# Interface swaps in a nanobody against a MerR-type HTH protein

The binder covers an acidic helix, an adjoining hydrophobic patch and an N-terminal strand and loop on an HTH merR-type domain-containing protein from a Flavobacteriales bacterium.

Target sequence: MNKLDIKGRVLMTPRMLSAAMGVCRQTLRNWEKQGVLVPNRVFGKVYYWEDEIAEELERLNANKHKTYHS

Starting nanobody: QVQLQESGGGLVQPGGSLRLSCAASGRGFSSHTMGWFRQAPGKGREFVASITALTFITDYTDSVKGRFTISRDNAKNTMYLQMNNLKPEDTATYYCARLRVGRNRFNIRDYDHWGQGTQVTVSS

Computed backbone of the complex, before any changes:
Amino acid sequence: MNKLDIKGRVLMTPRMLSAAMGVCRQTLRNWEKQGVLVPNRVFGKVYYWEDEIAEELERLNANKHKTYHS
Amino acid sequence: QVQLQESGGGLVQPGGSLRLSCAASGRGFSSHTMGWFRQAPGKGREFVASITALTFITDYTDSVKGRFTISRDNAKNTMYLQMNNLKPEDTATYYCARLRVGRNRFNIRDYDHWGQGTQVTVSS
Repeated sequence: MNKLDIKGRVLMTPRMLSAAMGVCRQTLRNWEKQGVLVPNRVFGKVYYWEDEIAEELERLNANKHKTYHS
Repeated sequence: QVQLQESGGGLVQPGGSLRLSCAASGRGFSSHTMGWFRQAPGKGREFVASITALTFITDYTDSVKGRFTISRDNAKNTMYLQMNNLKPEDTATYYCARLRVGRNRFNIRDYDHWGQGTQVTVSS
């Protein structure tokens, strides 16, 4: 199933992250410009380590007001 | 201060089903890949299944594919293992575990938090 499985870690494309978070790619670009959820660039292509993104999202939620209820 | 606690084990006949649960306390459940491992008497602990935190990508050892289903509920800080069509070779202590960020989800040494285990016994 996972085509971007490198050494037991999941590497996401912007399309995958967009789908997982329910946001468009422009939102991901805006967040990058703001220093939020910064991608890795390898040979001009944009990728995200799923584990790093998941950890960063939890860190941000712990440090900021949430917009939803549990 | 992460604690993991398995439940749902028991004695079952071949062909039966069990559902294991792994409840997590503390932080980090929603941000970490979680895994199930098992250890049969006299054998080493082996990978059974894993599920990633954000995209919920699942992986299974070959001997359980099609019979076991891993899932997670991040709102409840709980992971599950549905085990169907159980066989005597599935008899083991089952452990849930949390993967270290940036590490290999198939490598037992990369999991840094473990539950105490729950016994599953499949016997006629």

All structures are models, and every statement about binding is a prediction drawn from them, not a measurement. Numbering is sequential along each chain and follows no antibody scheme. Swaps are always in the binder, and each step is compared with the running best, initially the starting nanobody.

## Thr52Tyr/Leu54Arg

In CDR2, Thr52 hydrogen-bonds to target Glu50, while Leu54 rests on target Met12, Glu50 and Ile53. Predicted binding is sharply reduced, and no reliable pose emerges. A bulky ring and a charge in a partly hydrophobic site could each be responsible.

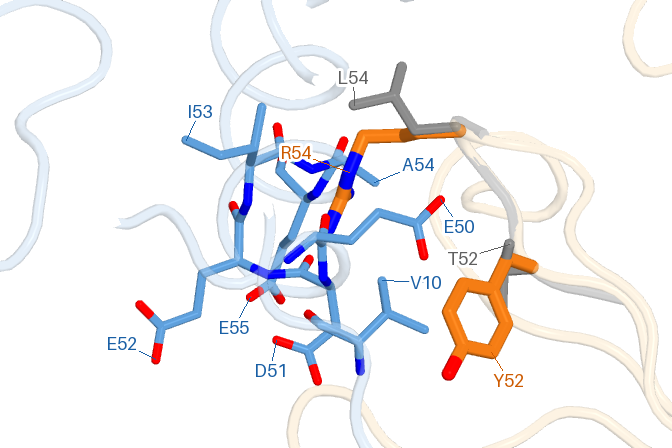
Thr52Tyr/Leu54Arg on the earlier pose near target Glu50 and Ile53, with old side chains gray, new ones orange and target residues blue. The close-ups each come from a single predicted structure, whose polar contacts are dashed; the description keeps to bonds found in a majority of the models.

## Leu54Lys/Arg105Lys

Leu54 changes together with Arg105 of CDR3, which forms a salt bridge with target Asp5 and hydrogen-bonds to the backbone of target Gly8. The pair is predicted to be strongly deleterious, leaving the placement uncertain. Lysine keeps arginine's charge but offers fewer hydrogen-bonding geometries, and it may suit leucine's nonpolar neighbors poorly.

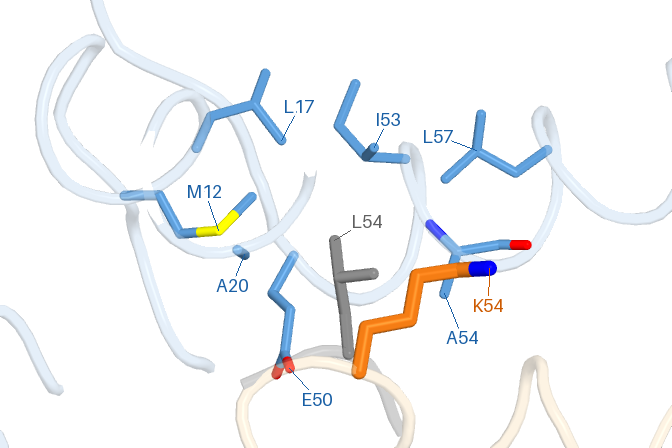
Leu54Lys laid onto the earlier pose beside target Met12, Glu50 and Ile53.

## Gly28Pro/Val101Pro

Gly28 in CDR1 grazes target Glu58, and Val101 in CDR3 lies against target Asp51 and Glu55. Predicted binding is essentially unchanged, so the starting design stays. Pro28 packs against Glu58 and Pro101 against Glu55, but binder Gly102 loses its backbone hydrogen bond to Asp51. The gain and losses may cancel.

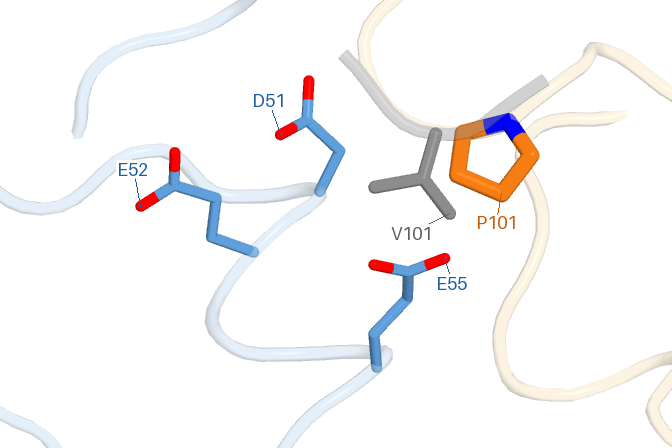
Val101Pro beside target Asp51, Glu52 and Glu55.

## Thr52Ser/Gly102Ile/Phe106Lys

Thr52 bonds to target Glu50, the Gly102 backbone bonds to target Asp51, and Phe106 covers target Gly8. Predicted affinity decreases steeply. With no dependable model, the cause is unclear, though a branched residue replacing glycine could distort CDR3.

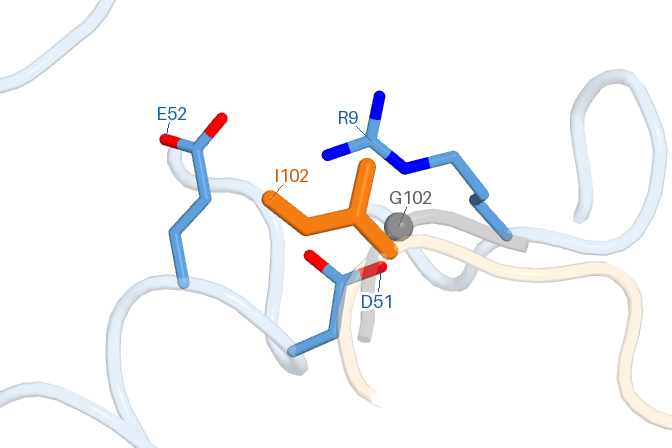
Gly102Ile near target Arg9, Asp51 and Glu52.

## Asn104Lys/Arg105Ser/Phe106Ile

These three CDR3 residues meet the target loop at Lys7 and Gly8, with Arg105 also reaching target Asp5. The combination is computed to be highly unfavorable and yields no convincing complex. Serine cannot form the salt bridge, and the new lysine may be repelled by Lys7.

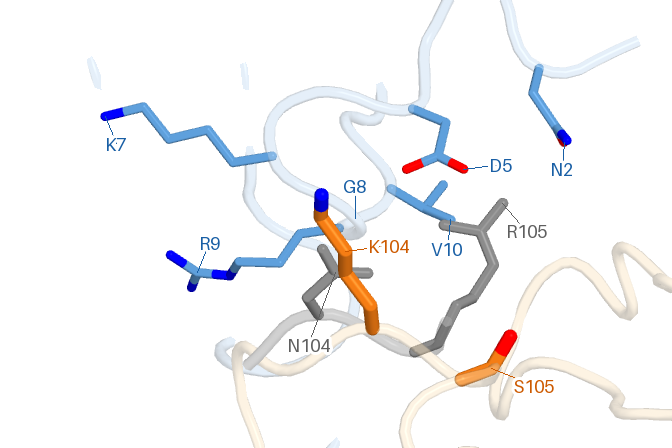
Asn104Lys and Arg105Ser near target Asp5, Lys7 and Gly8.

## Ser31Gly/Val101His

Ser31 in CDR1 touches target Ala54 and Glu58, while Val101 touches target Asp51 and Glu55. Predicted binding is improved, and this variant becomes the running best.

The Gly31 backbone now hydrogen-bonds to Glu58, as do the backbone and side chain of binder Ser30. His101 packs against Glu55, although Gly102 loses its bond to Asp51. Removing the side chain at 31 plausibly lets CDR1 settle around the Glu58 carboxylate.

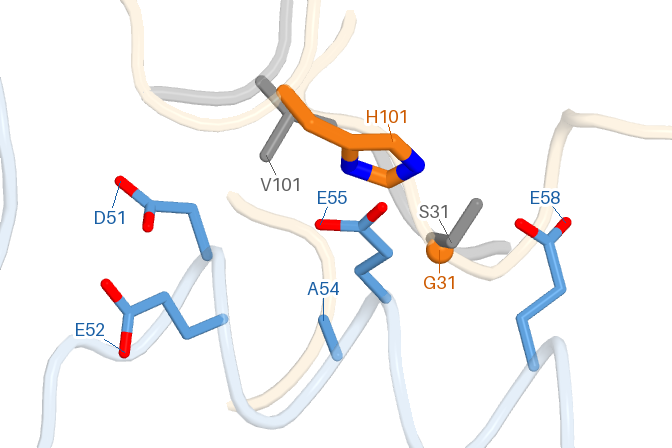
Ser31Gly and Val101His along target Asp51, Ala54, Glu55 and Glu58.

## Thr55Leu/Thr58Glu/Arg103Lys

Thr55 in CDR2 bonds to target Glu50 through its backbone. Binder Thr58 has no persistent partner, and Arg103 only brushes target Gly8 and Arg9. Predicted affinity increases, so all three swaps are carried forward.

Leu55 keeps the backbone bond and packs against target Met12 and Glu50, and binder Thr52 also gains packing on Glu50. The other two swaps add no contacts. Better hydrophobic coverage of Met12 is therefore the likeliest explanation, although it is not tested alone.

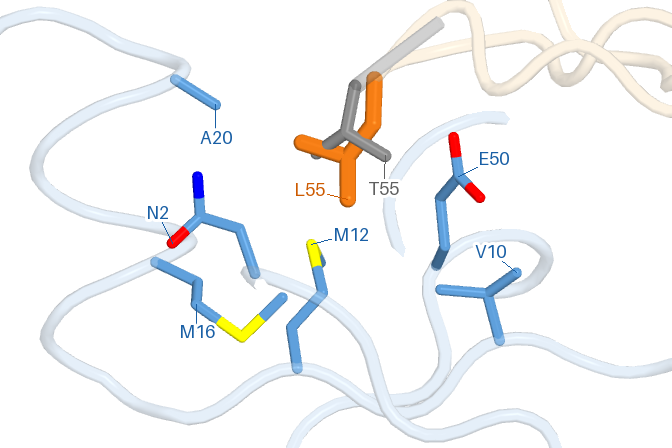
Thr55Leu beside target Val10, Met12 and Glu50.

## Gly28Ser/Gly31Lys/Arg105Gln

In the running best, both glycines make backbone hydrogen bonds to target Glu58, and Arg105 pairs with target Asp5 while lying near target Lys3. The set is predicted to be severely deleterious, with no trustworthy pose. New side chains may disturb the CDR1 turn, and glutamine gives up the ion pair.

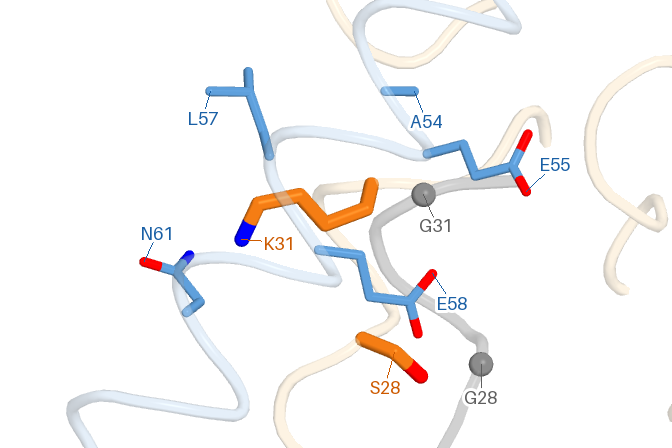
Gly28Ser and Gly31Lys near target Ala54, Glu55 and Glu58.

## Leu54Lys/Ile57Val/Arg105Tyr

Leu54 sits on the target's Met12 patch, Ile57 of CDR2 touches target Lys3 and Val10, and Arg105 holds target Asp5. Predicted binding is greatly reduced, and the complex is poorly defined. The changes at 54 and 105 are more suspect than the loss of one carbon at 57.

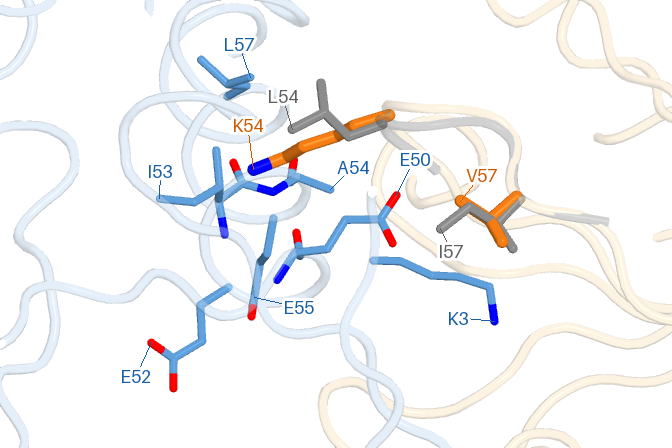
Leu54Lys and Ile57Val on the earlier pose, with target Lys3, Glu50 and Ile53.

## Ser30Ile/His101Tyr/Arg105Leu

Ser30 hydrogen-bonds to target Glu58, His101 leans on target Glu55, and Arg105 bridges to target Asp5. This variant is computed to be very unfavorable.

Tyr101 still meets Glu55 and Leu105 keeps a backbone bond to target Gly8, but the salt bridge is gone. Ile30 hardly reaches Glu58, and binder Phe29 and Gly31 lose their bonds to it. Weakening both ends of the interface apparently outweighs some new CDR2 contacts.

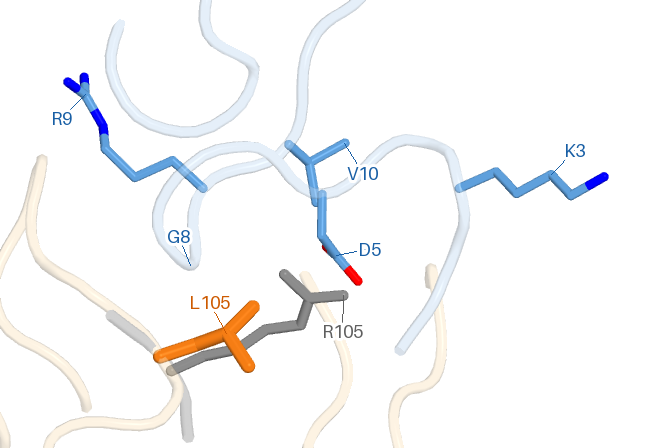
Arg105Leu near target Lys3, Asp5 and Gly8.

## Gly28Ser/Phe29Asp/Leu55Gly

The Gly28 and Phe29 backbones bond to target Glu58, and Leu55 covers target Met12 and Glu50. Predicted affinity decreases markedly, and no pose is well supported. Aspartate brings negative charge near Glu58, while glycine removes the side chain covering Met12, and either may contribute.

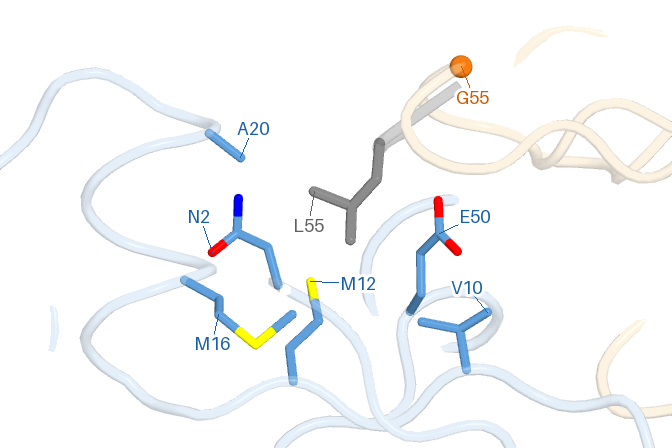
Leu55Gly placed on the earlier pose near target Met12 and Glu50.

## Gly31Ser/His101Val

Gly31 bonds to target Glu58 and His101 contacts target Glu55, and both revert to their starting residues. Predicted binding is reduced.

Val101 regains target Asp51, as does the binder's Gly102 backbone. Ser31 makes its own hydrogen bonds to Glu58, but binder Phe29 and Ser30 lose theirs. This suggests that the arrangement of the whole CDR1 loop counts for more than one hydroxyl.

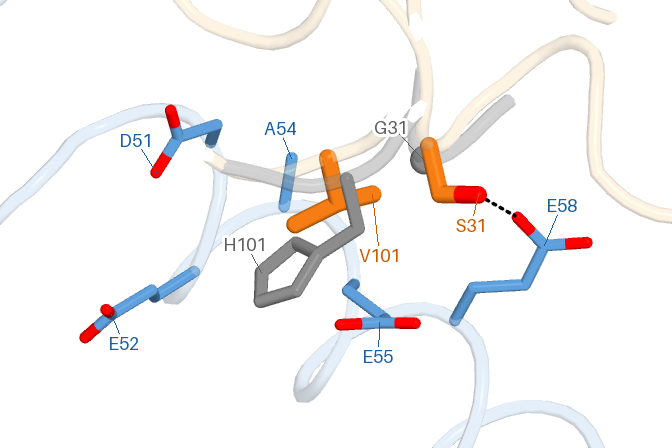
Gly31Ser and His101Val beside target Asp51, Glu55 and Glu58.

## Gly28Leu/Leu54Phe/Leu55Gly

Gly28 bonds to target Glu58, while both leucines pack against target Met12 and Glu50. The swaps are predicted to be strongly deleterious, and the model cannot place the binder reliably. A rigid ring at 54 may fit poorly and fail to replace the packing removed at 55.

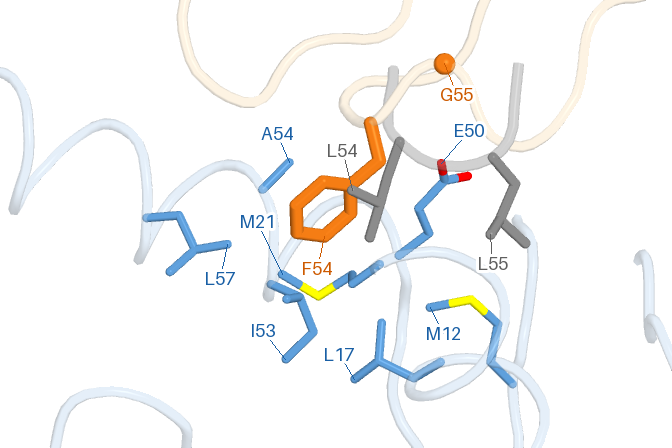
Leu54Phe and Leu55Gly near target Met12, Glu50 and Ile53.

## Thr52Ser/Leu54Met/Asn104Thr

Thr52 bonds to and packs against target Glu50, Leu54 occupies the hydrophobic patch, and Asn104 lies on target Lys7 and Gly8. Predicted affinity decreases substantially.

Ser52 keeps the hydrogen bond but not the packing, Met54 retains leucine's contacts and adds target Ala54, and Thr104 bonds to the Lys7 backbone. These local changes hardly explain so large a drop. Farther away, binder Phe29 and Ser30 lose their bonds to target Glu58, perhaps through a shifted pose.

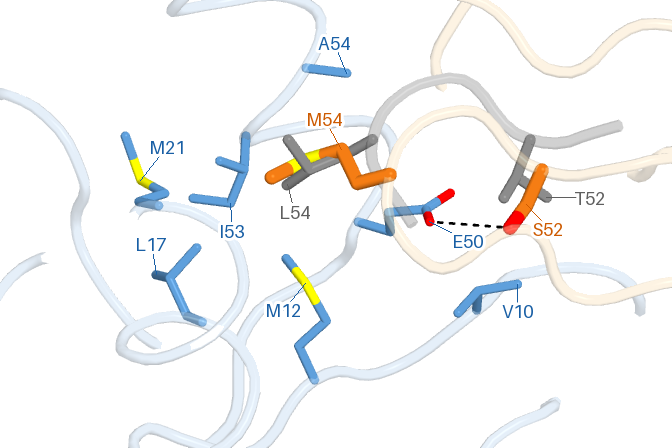
Thr52Ser and Leu54Met beside target Met12, Glu50 and Ile53.

## Gly102Leu/Phe106Ser

Gly102 lightly touches target Arg9 and Asp51, and Phe106 rests on target Gly8. The pair is computed to be unfavorable. Leu102 packs against target Arg9, Asp51 and Glu52, but Ser106 has no lasting contact and binder Thr52 loses its packing on target Glu50. Leucine among charged residues probably compensates poorly for the missing ring.

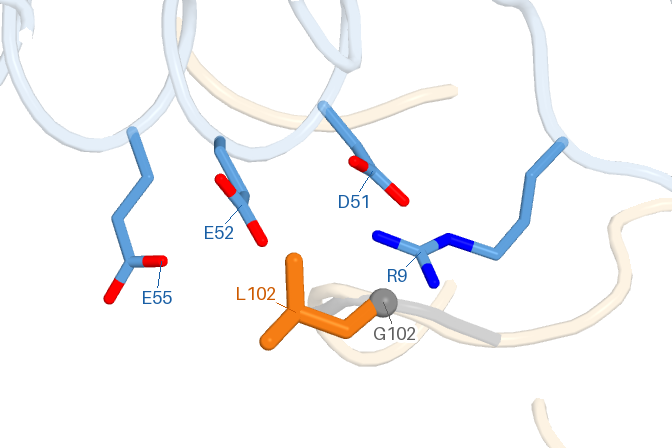
Gly102Leu among target Arg9, Asp51 and Glu52.

## Gly31Tyr/Leu54Tyr/His101Asp

Gly31 bonds to target Glu58, Leu54 contacts target Met12, Glu50 and Ile53, and His101 touches target Glu55. Predicted binding is heavily reduced, with no credible pose. The tyrosines may crowd the helix, and aspartate would face an already acidic surface.

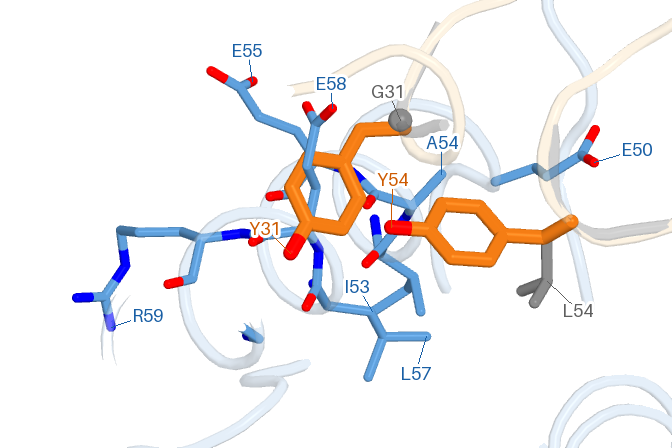
Gly31Tyr and Leu54Tyr overlaid on the earlier pose along target Ile53, Ala54 and Glu58.

## Ile57Val/Leu99Ala/His101Val

Ile57 touches target Lys3 and Val10, Leu99 in CDR3 has no stable target contact, and His101 lies against target Glu55. The combination is predicted to be beneficial and becomes the running best.

Val101 packs against target Asp51, Glu52 and Glu55, and binder Gly102 recovers its bond to Asp51. Binder Gly31 adds a backbone bond to Glu55, while Leu54 trades target Ile53 for Leu57. Val57 keeps only Lys3, and Ala99 makes no steady contact. Smaller side chains may let the loops seat closer. Valine at 101 also appears in the double reversion, so the predicted loss there more likely stems from Ser31.

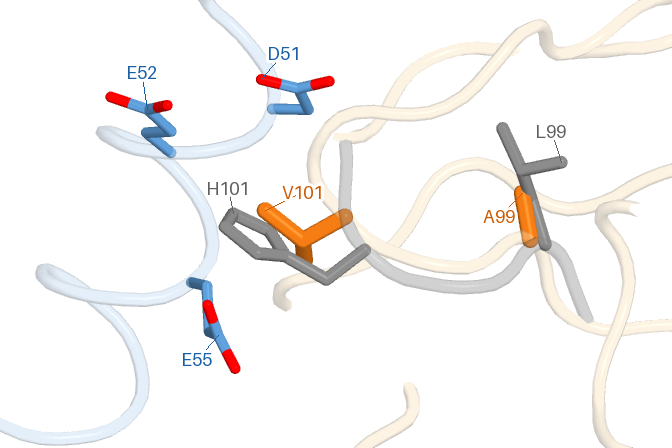
His101Val and Leu99Ala with target Asp51, Glu52 and Glu55.

## The final design

The best design overall carries Ser31Gly/Thr55Leu/Ile57Val/Thr58Glu/Leu99Ala/Arg103Lys, with position 101 back to valine. Its predicted binding is greatly improved over the start, and its interface is modeled with confidence.

Final sequence: QVQLQESGGGLVQPGGSLRLSCAASGRGFSGHTMGWFRQAPGKGREFVASITALLFVEDYTDSVKGRFTISRDNAKNTMYLQMNNLKPEDTATYYCARARVGKNRFNIRDYDHWGQGTQVTVSS

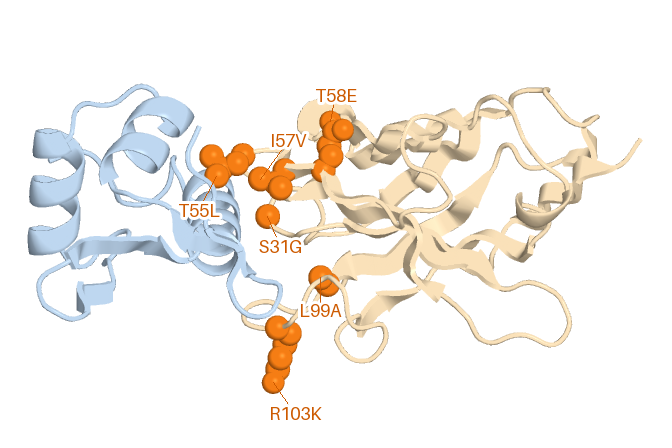
The final complex, with the target pale blue, the binder pale orange and side chains that differ from the start as orange spheres.

## What the target wants from a binder

The predictions favor three anchors, though no swap is tested alone. Target Glu58 accepts backbone hydrogen bonds from binder residues 28 to 31, best with glycine at 31 and a serine hydroxyl at 30. Target Met12 and Glu50 suit leucines at binder positions 54 and 55, supported by the Thr52 hydroxyl. Target Asp5 and Gly8 suit the charge and hydrogen bonds of binder Arg105, with Phe106 packed alongside. Between these anchors, compact Val101 and Gly102 fit the acidic helix.

The predictions argue against charged or aromatic residues at binder position 54, glycine at 55, bulk at 31 and replacement of Arg105. They also disfavor sets that bring new carboxylates near target Glu55 or Glu58, or that gain local contacts while loosening the CDR1 hold on Glu58.